# Recognition of a Pseudomonas DUF2300 protein by a nanobody

The target is a DUF2300 domain-containing protein from Pseudomonas, and the sequence used here may represent a single domain of it.

Target sequence: MSRPLTWLVLCFLPLLATAEEAPLRLAWKTAGGYELVQLNTTQVLSREPLPADLQTPLGSLWKLFVYAWLVDTDQQEPAYDCHGQDHEEVYCCTPGGNIARDAALVRSCGLYFDPKRLSLDAGRWRDYWQARQAPAWLQSLDHLQPQTRVPVAQLLEALRTLPAQDAARR

The site is largely helical and brings together opposite charges. Asp72, Thr73, Asp74 and Gln75 form an acidic, polar patch where a helix runs into a loop. Another helical stretch presents Arg124, Asp127, Tyr128, Ala131 and Arg132, and the site also takes in Gln133, Thr161 and Arg169.

The binder is a 117-residue nanobody with three variable loops, CDR1 to CDR3. Its residues are numbered sequentially, not by an antibody scheme.

Starting design: DVQLVESGGGVVQPGGSLRLSCVASGYTSSLFLMGWYRQAPGKEREKVAHIFASGSTDYADSAKGRFTISRDESKNTVYLQMNSLRPEDTAAYYCRANSVDPFLRYWGQGTLVTVSS

Folding the sequences together gives this model.
């Protein structure tokens, strides 16, 4: 006749602890190389050199690499015209409108940067990124998707070496 | 310091041909791209052609079929062969080189091309 209430209390503690204690992970370039920092709302939990094998999904950053190629090779692509037939146009413009390159990057309009729409040549894409010593996943248009998992160190290095907007000629 | 020296500009009749040359020197970082741009009076500078280090080429629509870019790697020289020239091709032609360093982009001083009857 003494089945304790203590069993019910123990079942709820793990859920509360995991929800409140999930750390944020940040990585960036320092003078000594890339670092990985883990922190919560009150303190830094760890700081270590960025592991070479740590991976992340590419996410929306694929558009930035297409943008860099367009700028640095001085392409003259047309604006994207919205026609109301694609759900992704919510990121671009209203039907009957259009969107140009810079606005498309700011709004994350993936339809603008679609390699098929831009008629990107796989050979010239590879030549461009290979000359910049980019990792293999960036040298192929097939890997240029949000779900592609890439080493964080390689991603940060690719981003660090992108040309500045001011360096592009007007 | 990188220097780009253009030559081969001049006056030619419509339908004529010219060959522009650009000699690159003084670079310490690899050049991934060289090319030709042009600027007509009162217009913005525009791409004419690019050649990548691999030999792949890229042309503006106005140049396709008439102009050919090529490179002599042994001489660090890039050429623009311009055939079937038209009055609207009249411009100052500039050589450009892009370094693998994202902050290092170079221009030549230009060579004038005039197409007139």
């Amino acid at each position: 006749m003494s089945r304790p209430l203590t069993w019910l209390v123990l079942c709820f503690l793990p859920l509360l602890a995991t929800a409140e204690e999930a750390p944020l992970r940040l990585a960036w370039k320092t003078a000594g190389g890339y670092e990985l920092v883990q922190l919560n709302t009150t303190q830094v939990l760890s700081r270590e050199p960025l592991p070479a094998d740590l991976q992340t999904p590419l996410g929306s950053l694929w558009k930035l690499f297409v943008y860099a190629w367009l700028v640095d090779t001085d392409q003259q692509e047309p604006a994207y015209d919205c026609h109301g037939q694609d759900h992704e146009e919510v990121y671009c413009c209203t039907p009957g409108g259009n969107i140009a390159r810079d606005a498309a990057l700011v709004r994350s309009c993936g339809l603008y940067f679609d390699p098929k729409r831009l008629s990107l040549d796989a050979g010239r894409w590879r030549d461009y990124w290979q000359a910049r010593q980019a990792p293999a996943w960036l040298q192929s248009l097939d890997h240029l998707q949000p779900q592609t998992r890439v080493p964080v160190a390689q991603l940060l290095e690719a981003l660090r070496t992108l040309p500045a907007q001011d360096a592009a000629r007007r | 310091d990188v220097q780009l020296v253009e030559s081969g500009g001049g006056v030619v009749q419509p339908g004529g041909s010219l060959r522009l040359s650009c000699v690159a020197s003084g670079y310490t970082s690899s050049l991934f791209l060289m090319g030709w741009y042009r600027q007509a009076p009162g217009k913005e500078r525009e791409k004419v052609a690019h050649i990548f280090a691999s030999g792949s080429t890229d042309y503006a629509d106005s140049a396709k079929g008439r102009f050919t870019i090529s490179r002599d790697e042994s001489k660090n020289t890039v050429y623009l062969q311009m055939n079937s020239l038209r009055p609207e091709d009249t411009a100052a032609y500039y050589c450009r080189a892009n370094s693998v360093d994202p902050f290092l982009r170079y221009w030549g001083q230009g060579t004038l091309v005039t197409v007139s009857s």

All structures and effects on binding described here come from computation, not measurement. The starting design, which cannot be placed reliably on the target, is the first running best, and each variant is made from the running best of the moment.

## 1. P102V

Given P102V in CDR3, the binder is predicted to bind the target worse. Valine frees a backbone that proline holds in a ring, so the loop may lose a useful restraint. Neither design has a dependable pose in which to check this, and Pro102 stays.

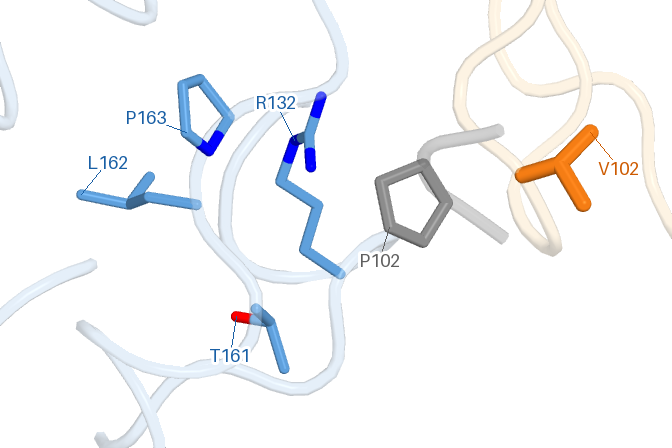
P102V is shown with target Arg132, Thr161, Leu162 and Pro163, the old side chain in gray, the new one in orange and target residues in blue. Each close-up shows one of several predicted models, with close polar atoms joined by dashes; a bond that most other predictions lack is treated as absent in the text.

## 2. P102L

Carrying P102L, the binder is impaired in predicted binding relative to the running best. Leucine is longer than valine and branches farther from the backbone, but the pose remains uncertain. That both are rejected suggests an aliphatic side chain alone cannot stand in for proline here.

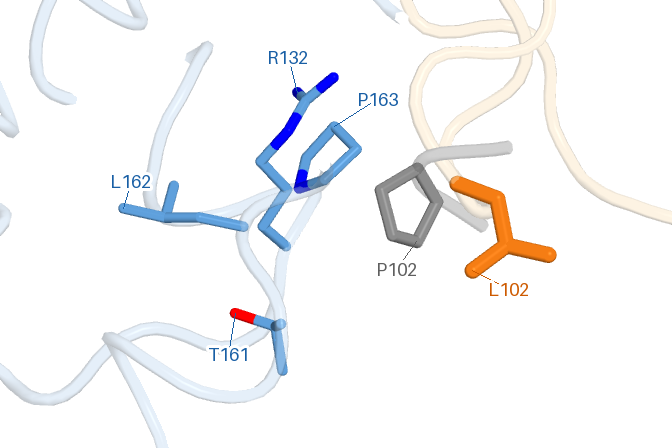
P102L is shown with target Arg132, Thr161, Leu162 and Pro163.

## 3. F52R

Put simply, F52R in CDR2 is expected to make the binder hold the target less tightly. A flat, nonpolar ring gives way to a flexible cation, which may suit an arginine-rich site poorly. No reliable contacts are available to confirm this, and Phe52 is kept.

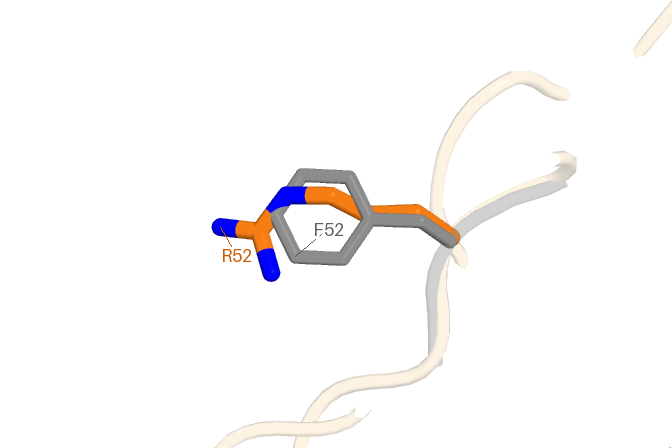
F52R is shown with the old binder laid onto the new pose and no target residue close enough to draw.

## 4. D58Y and R96E

For D58Y in CDR2 with R96E in CDR3, the prediction in a word is worse. One substitution trades an acid for an aromatic ring, and the other reverses a positive charge. The pose is still unresolved and their effects cannot be separated, so both are set aside.

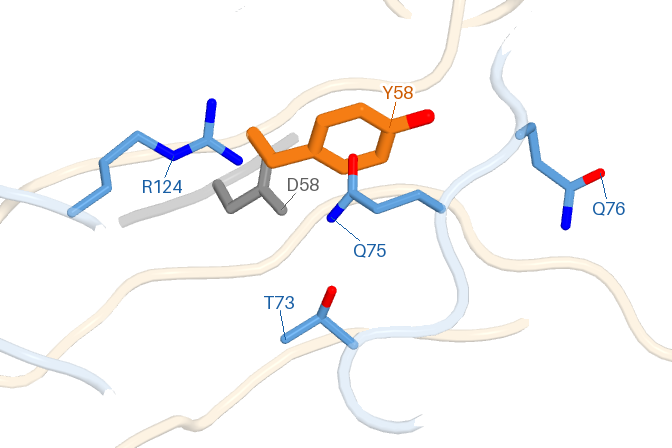
D58Y is shown with target Thr73, Gln75, Gln76 and Arg124.

## 5. T57Y and D58F

The pair T57Y and D58F counts as a predicted loss for binding. Two small polar neighbours in CDR2 become large aromatics. Such rings need a complementary surface to lie against, and no settled pose emerges to suggest that they find one.

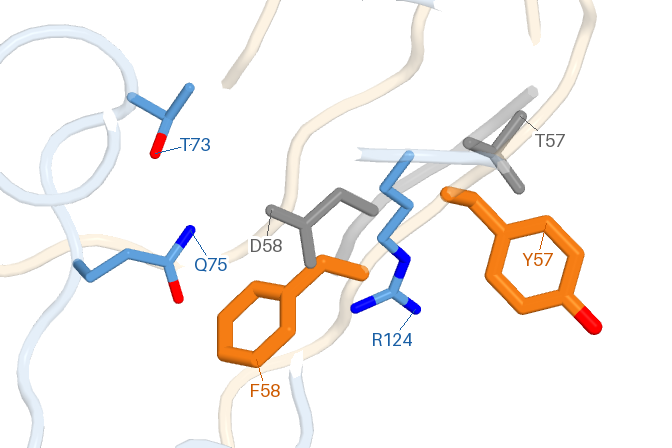
T57Y and D58F are shown with target Thr73, Gln75 and Arg124.

## 6. D58A

If the binder receives D58A, it is expected to bind more weakly. Alanine removes the carboxylate without adding bulk, which hints that the acidic group itself is useful. The placement is too uncertain to identify a partner for it.

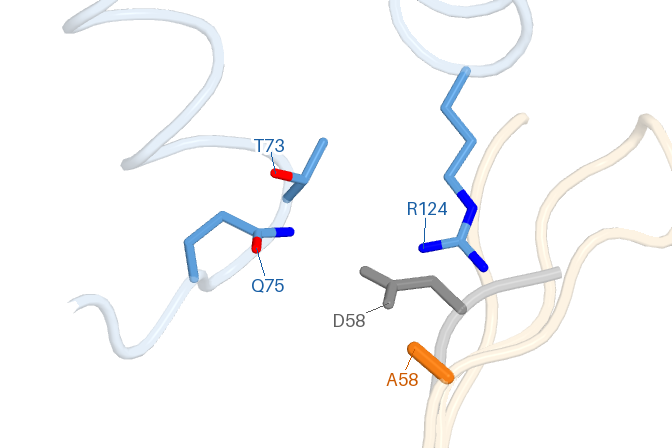
D58A is shown with target Thr73, Gln75 and Arg124.

## 7. S56T

With S56T in CDR2, computed binding falls below that of the running best. Threonine keeps the hydroxyl of serine and adds a methyl group close to the backbone. Without a trustworthy pose for either design, contacts cannot explain the cost.

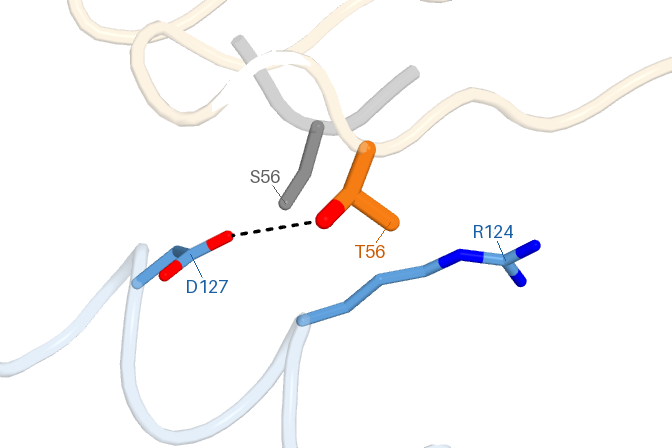
S56T is shown with target Arg124 and Asp127.

## 8. D58W

In plain terms, D58W loosens the binder's predicted hold, and the pose stays undefined. Since small alanine and bulky tryptophan both fare worse at this position, loss of the aspartate is a simpler explanation than size.

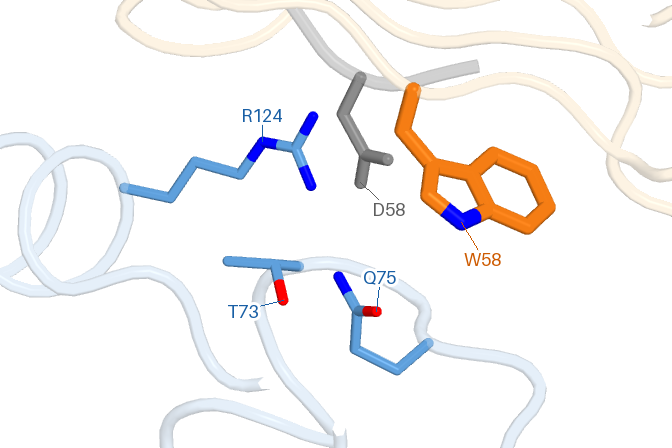
D58W is shown with target Thr73, Gln75 and Arg124.

## 9. S56P

Summed up in a word, the modelled binding of S56P is worse. Proline removes both a hydroxyl and a backbone hydrogen-bond donor, and it restricts the shape of CDR2. Any of these could matter, but there is no credible pose to decide among them.

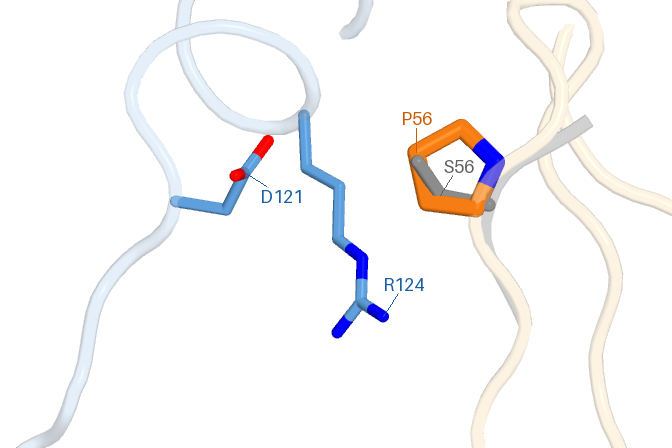
S56P is shown with target Asp121 and Arg124, the old binder laid onto the new pose.

## 10. F32L and R96L

F32L in CDR1 with R96L in CDR3 is a losing combination for predicted binding. An aromatic ring and a positive charge disappear together, again without a defined interface, so neither can be singled out. The starting design remains the running best.

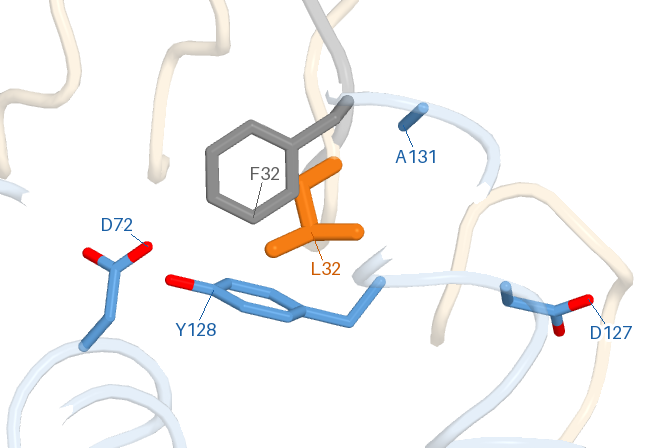
F32L is shown with target Asp72, Asp127, Tyr128 and Ala131.

## 11. R105N

Given R105N in CDR3, the binder is predicted to bind far better, and this variant becomes the running best. It now takes up a definite pose, yet its Asn105 makes no persistent contact with the target, so direct contacts do not explain the gain.

One inference is that the long, cationic Arg105 is repelled by target arginines such as Arg132 and Arg169, while a short, neutral amide is tolerated. A change in the preferred shape of CDR3 is also possible.

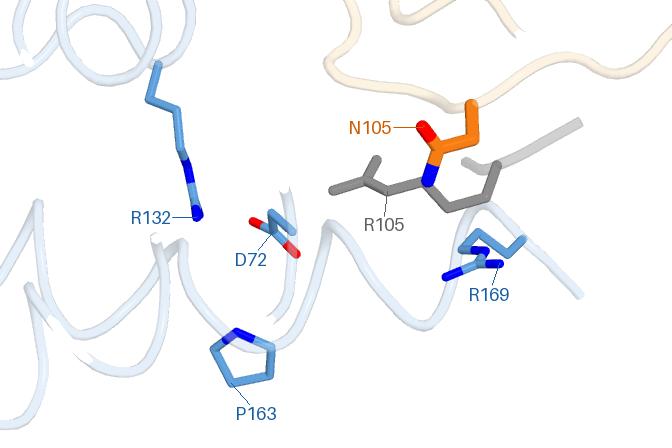
R105N is shown with target Asp72, Arg132, Pro163 and Arg169.

## 12. T57V and D58Y

Carrying T57V and D58Y, the binder is severely impaired in predicted binding, and the running best stands. Before the change, the backbone of binder Thr57 hydrogen-bonds to target Arg124, and binder Asp58 hydrogen-bonds to target Gln75. Afterwards the binder can no longer be placed with confidence.

Valine could in principle keep a backbone bond, whereas tyrosine differs from aspartate in both reach and charge. Suspicion therefore falls on D58Y, in keeping with every earlier replacement of Asp58, although this pair does not isolate it.

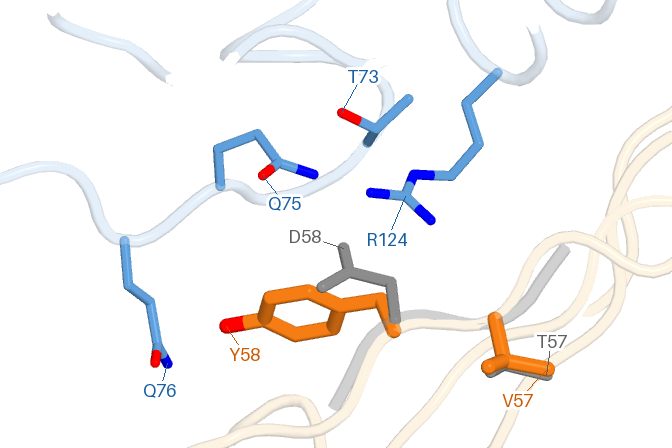
T57V and D58Y are shown with target Thr73, Gln75, Gln76 and Arg124, the variant laid onto the earlier design's pose.

## 13. S56T

Put simply, S56T, now in the presence of Asn105, makes the modelled binder stick less tightly. Binder Ser56 both hydrogen-bonds to target Arg124 and rests against it, while threonine keeps only the packing.

Elsewhere, binder Asp58 gains a salt bridge to target Arg124, and binder Arg96 loses one to target Asp74. The added methyl group may shift the interface enough to make this an unfavorable exchange. The substitution is not carried forward.

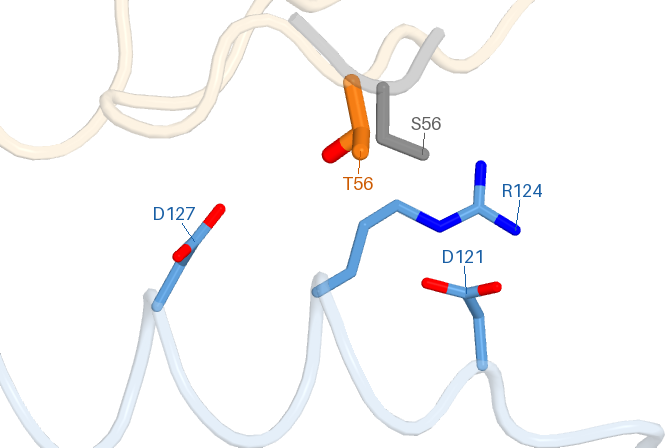
S56T is shown with target Asp121, Arg124 and Asp127.

## 14. F32Y

For F32Y in CDR1, the prediction in a word is better, and the variant becomes the running best. Binder Phe32 lies against target Asp127, Tyr128 and Ala131. Tyrosine keeps the last two contacts, and it both touches and hydrogen-bonds to target Asp72 and Arg132. Its hydroxyl can donate to a carboxylate and accept from an arginine, which plausibly explains the advantage.

The surrounding interface also adjusts. Binder Lys47 gains a hydrogen bond to the backbone of target Thr73, binder Ser54 packs against target Asp127, and binder Arg96 forms a salt bridge with target Asp72. In exchange, binder Ser56 lets go of target Arg124, and binder Val100 leaves target Ala131.

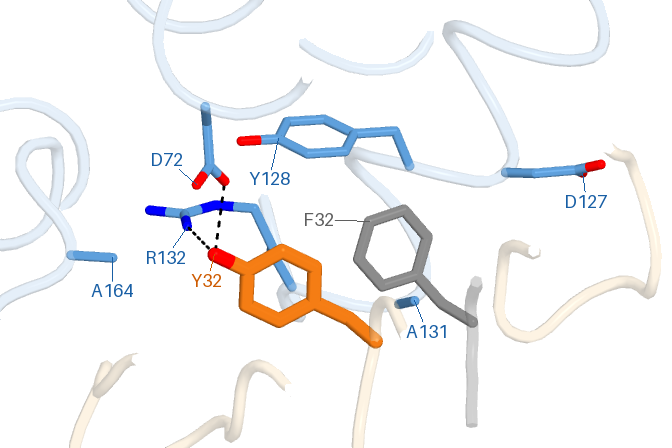
F32Y is shown with target Asp72, Asp127, Tyr128, Ala131 and Arg132.

## 15. S54G and S56T

Together, S54G and S56T are a predicted win for binding, and both enter the running best. Binder Ser54 hydrogen-bonds to and packs against target Asp127, whereas Gly54 bonds to it through the backbone. Binder position 56, without a lasting contact as serine, now nestles against target Arg124 and Asp127 and makes both backbone and side-chain hydrogen bonds to the latter.

Binder Gly55 adds another backbone bond to target Asp127, binder Phe52 packs against that same residue, and binder Asp58 settles against target Arg124. Glycine may let the turn close around the carboxylate and bring threonine within reach. S56T alone is unfavorable in two earlier backgrounds, so its effect may depend on Gly54, Tyr32 or both, and neither new substitution can take sole credit.

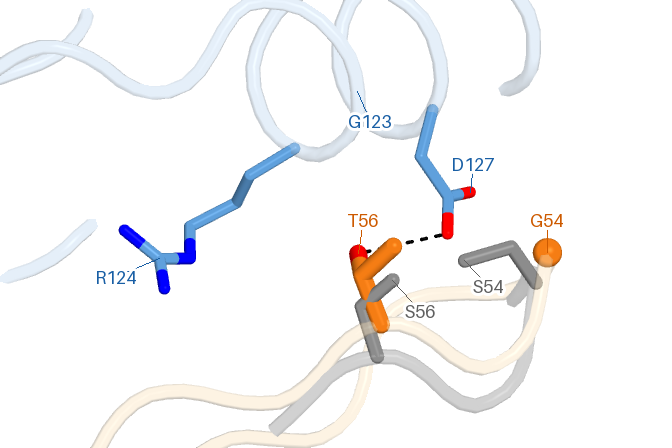
S54G and S56T are shown with target Gly123, Arg124 and Asp127.

## 16. F103P

Given F103P in CDR3, the binder is expected to bind about as well as before, and the running best is retained. Binder Phe103 touches target Arg132 and Thr161, while proline reaches only Thr161. Binder Val100 moves from target Gln133 to Arg132, and binder Tyr32 loses its hydrogen bond to that arginine. The repacking may offset the losses, suggesting that the ring is dispensable here.

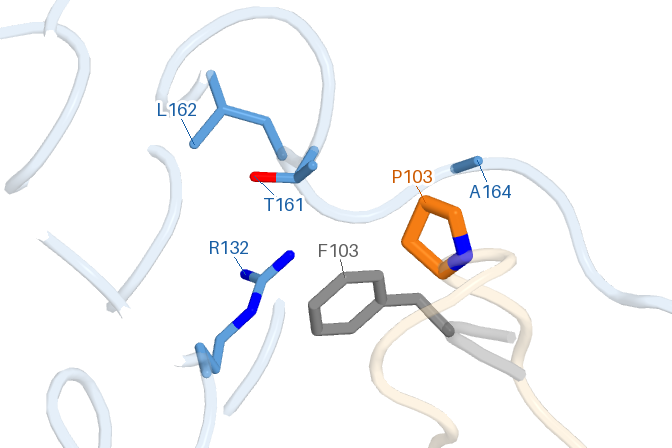
F103P is shown with target Arg132, Thr161, Leu162 and Ala164.

## The final design and what the target wants

The best design overall is variant 15, which carries F32Y, S54G, S56T and R105N. It is predicted to bind far better than the start, with a confidently modelled interface.

Final design: DVQLVESGGGVVQPGGSLRLSCVASGYTSSLYLMGWYRQAPGKEREKVAHIFAGGTTDYADSAKGRFTISRDESKNTVYLQMNSLRPEDTAAYYCRANSVDPFLNYWGQGTLVTVSS

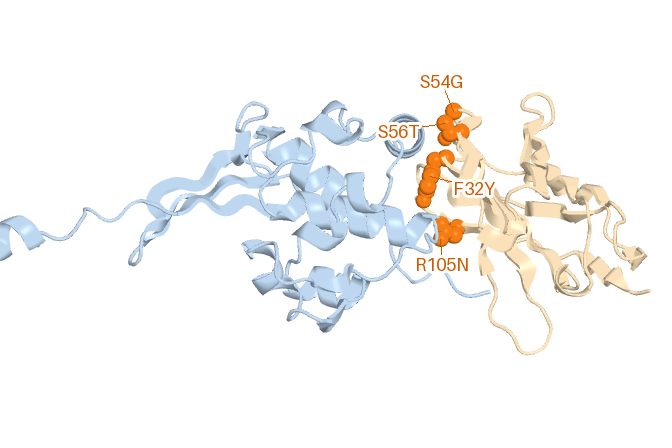
The final complex is shown with the target in pale blue, the binder in pale orange and side chains that differ from the start as orange spheres.

The predictions favor a binder that joins the target's acidic patch to the helix running through Arg124 and Arg132. Tyrosine at binder position 32 does so with a ring for packing and a hydroxyl for hydrogen bonding, and binder Phe52 spans the same two regions. The acidic patch is met by hydrogen-bond donors and cations: Tyr37 and Lys47 from the binder's framework, and Arg96 and Asn98 from CDR3, with Arg96 forming salt bridges to target Asp72 and Asp74.

In CDR2, the preferred arrangement is Gly54, Gly55 and Thr56 together around target Asp127, followed by a backbone bond from position 57 to target Arg124 and an aspartate at 58 for target Gln75. In CDR3, neutral asparagine is strongly preferred to arginine at 105, while 103 accepts phenylalanine or proline.

The predictions argue against replacing binder Asp58 or introducing Thr56 alone in the backgrounds tried. With less structural support, they also disfavor arginine at 52, proline at 56, and valine or leucine in place of Pro102.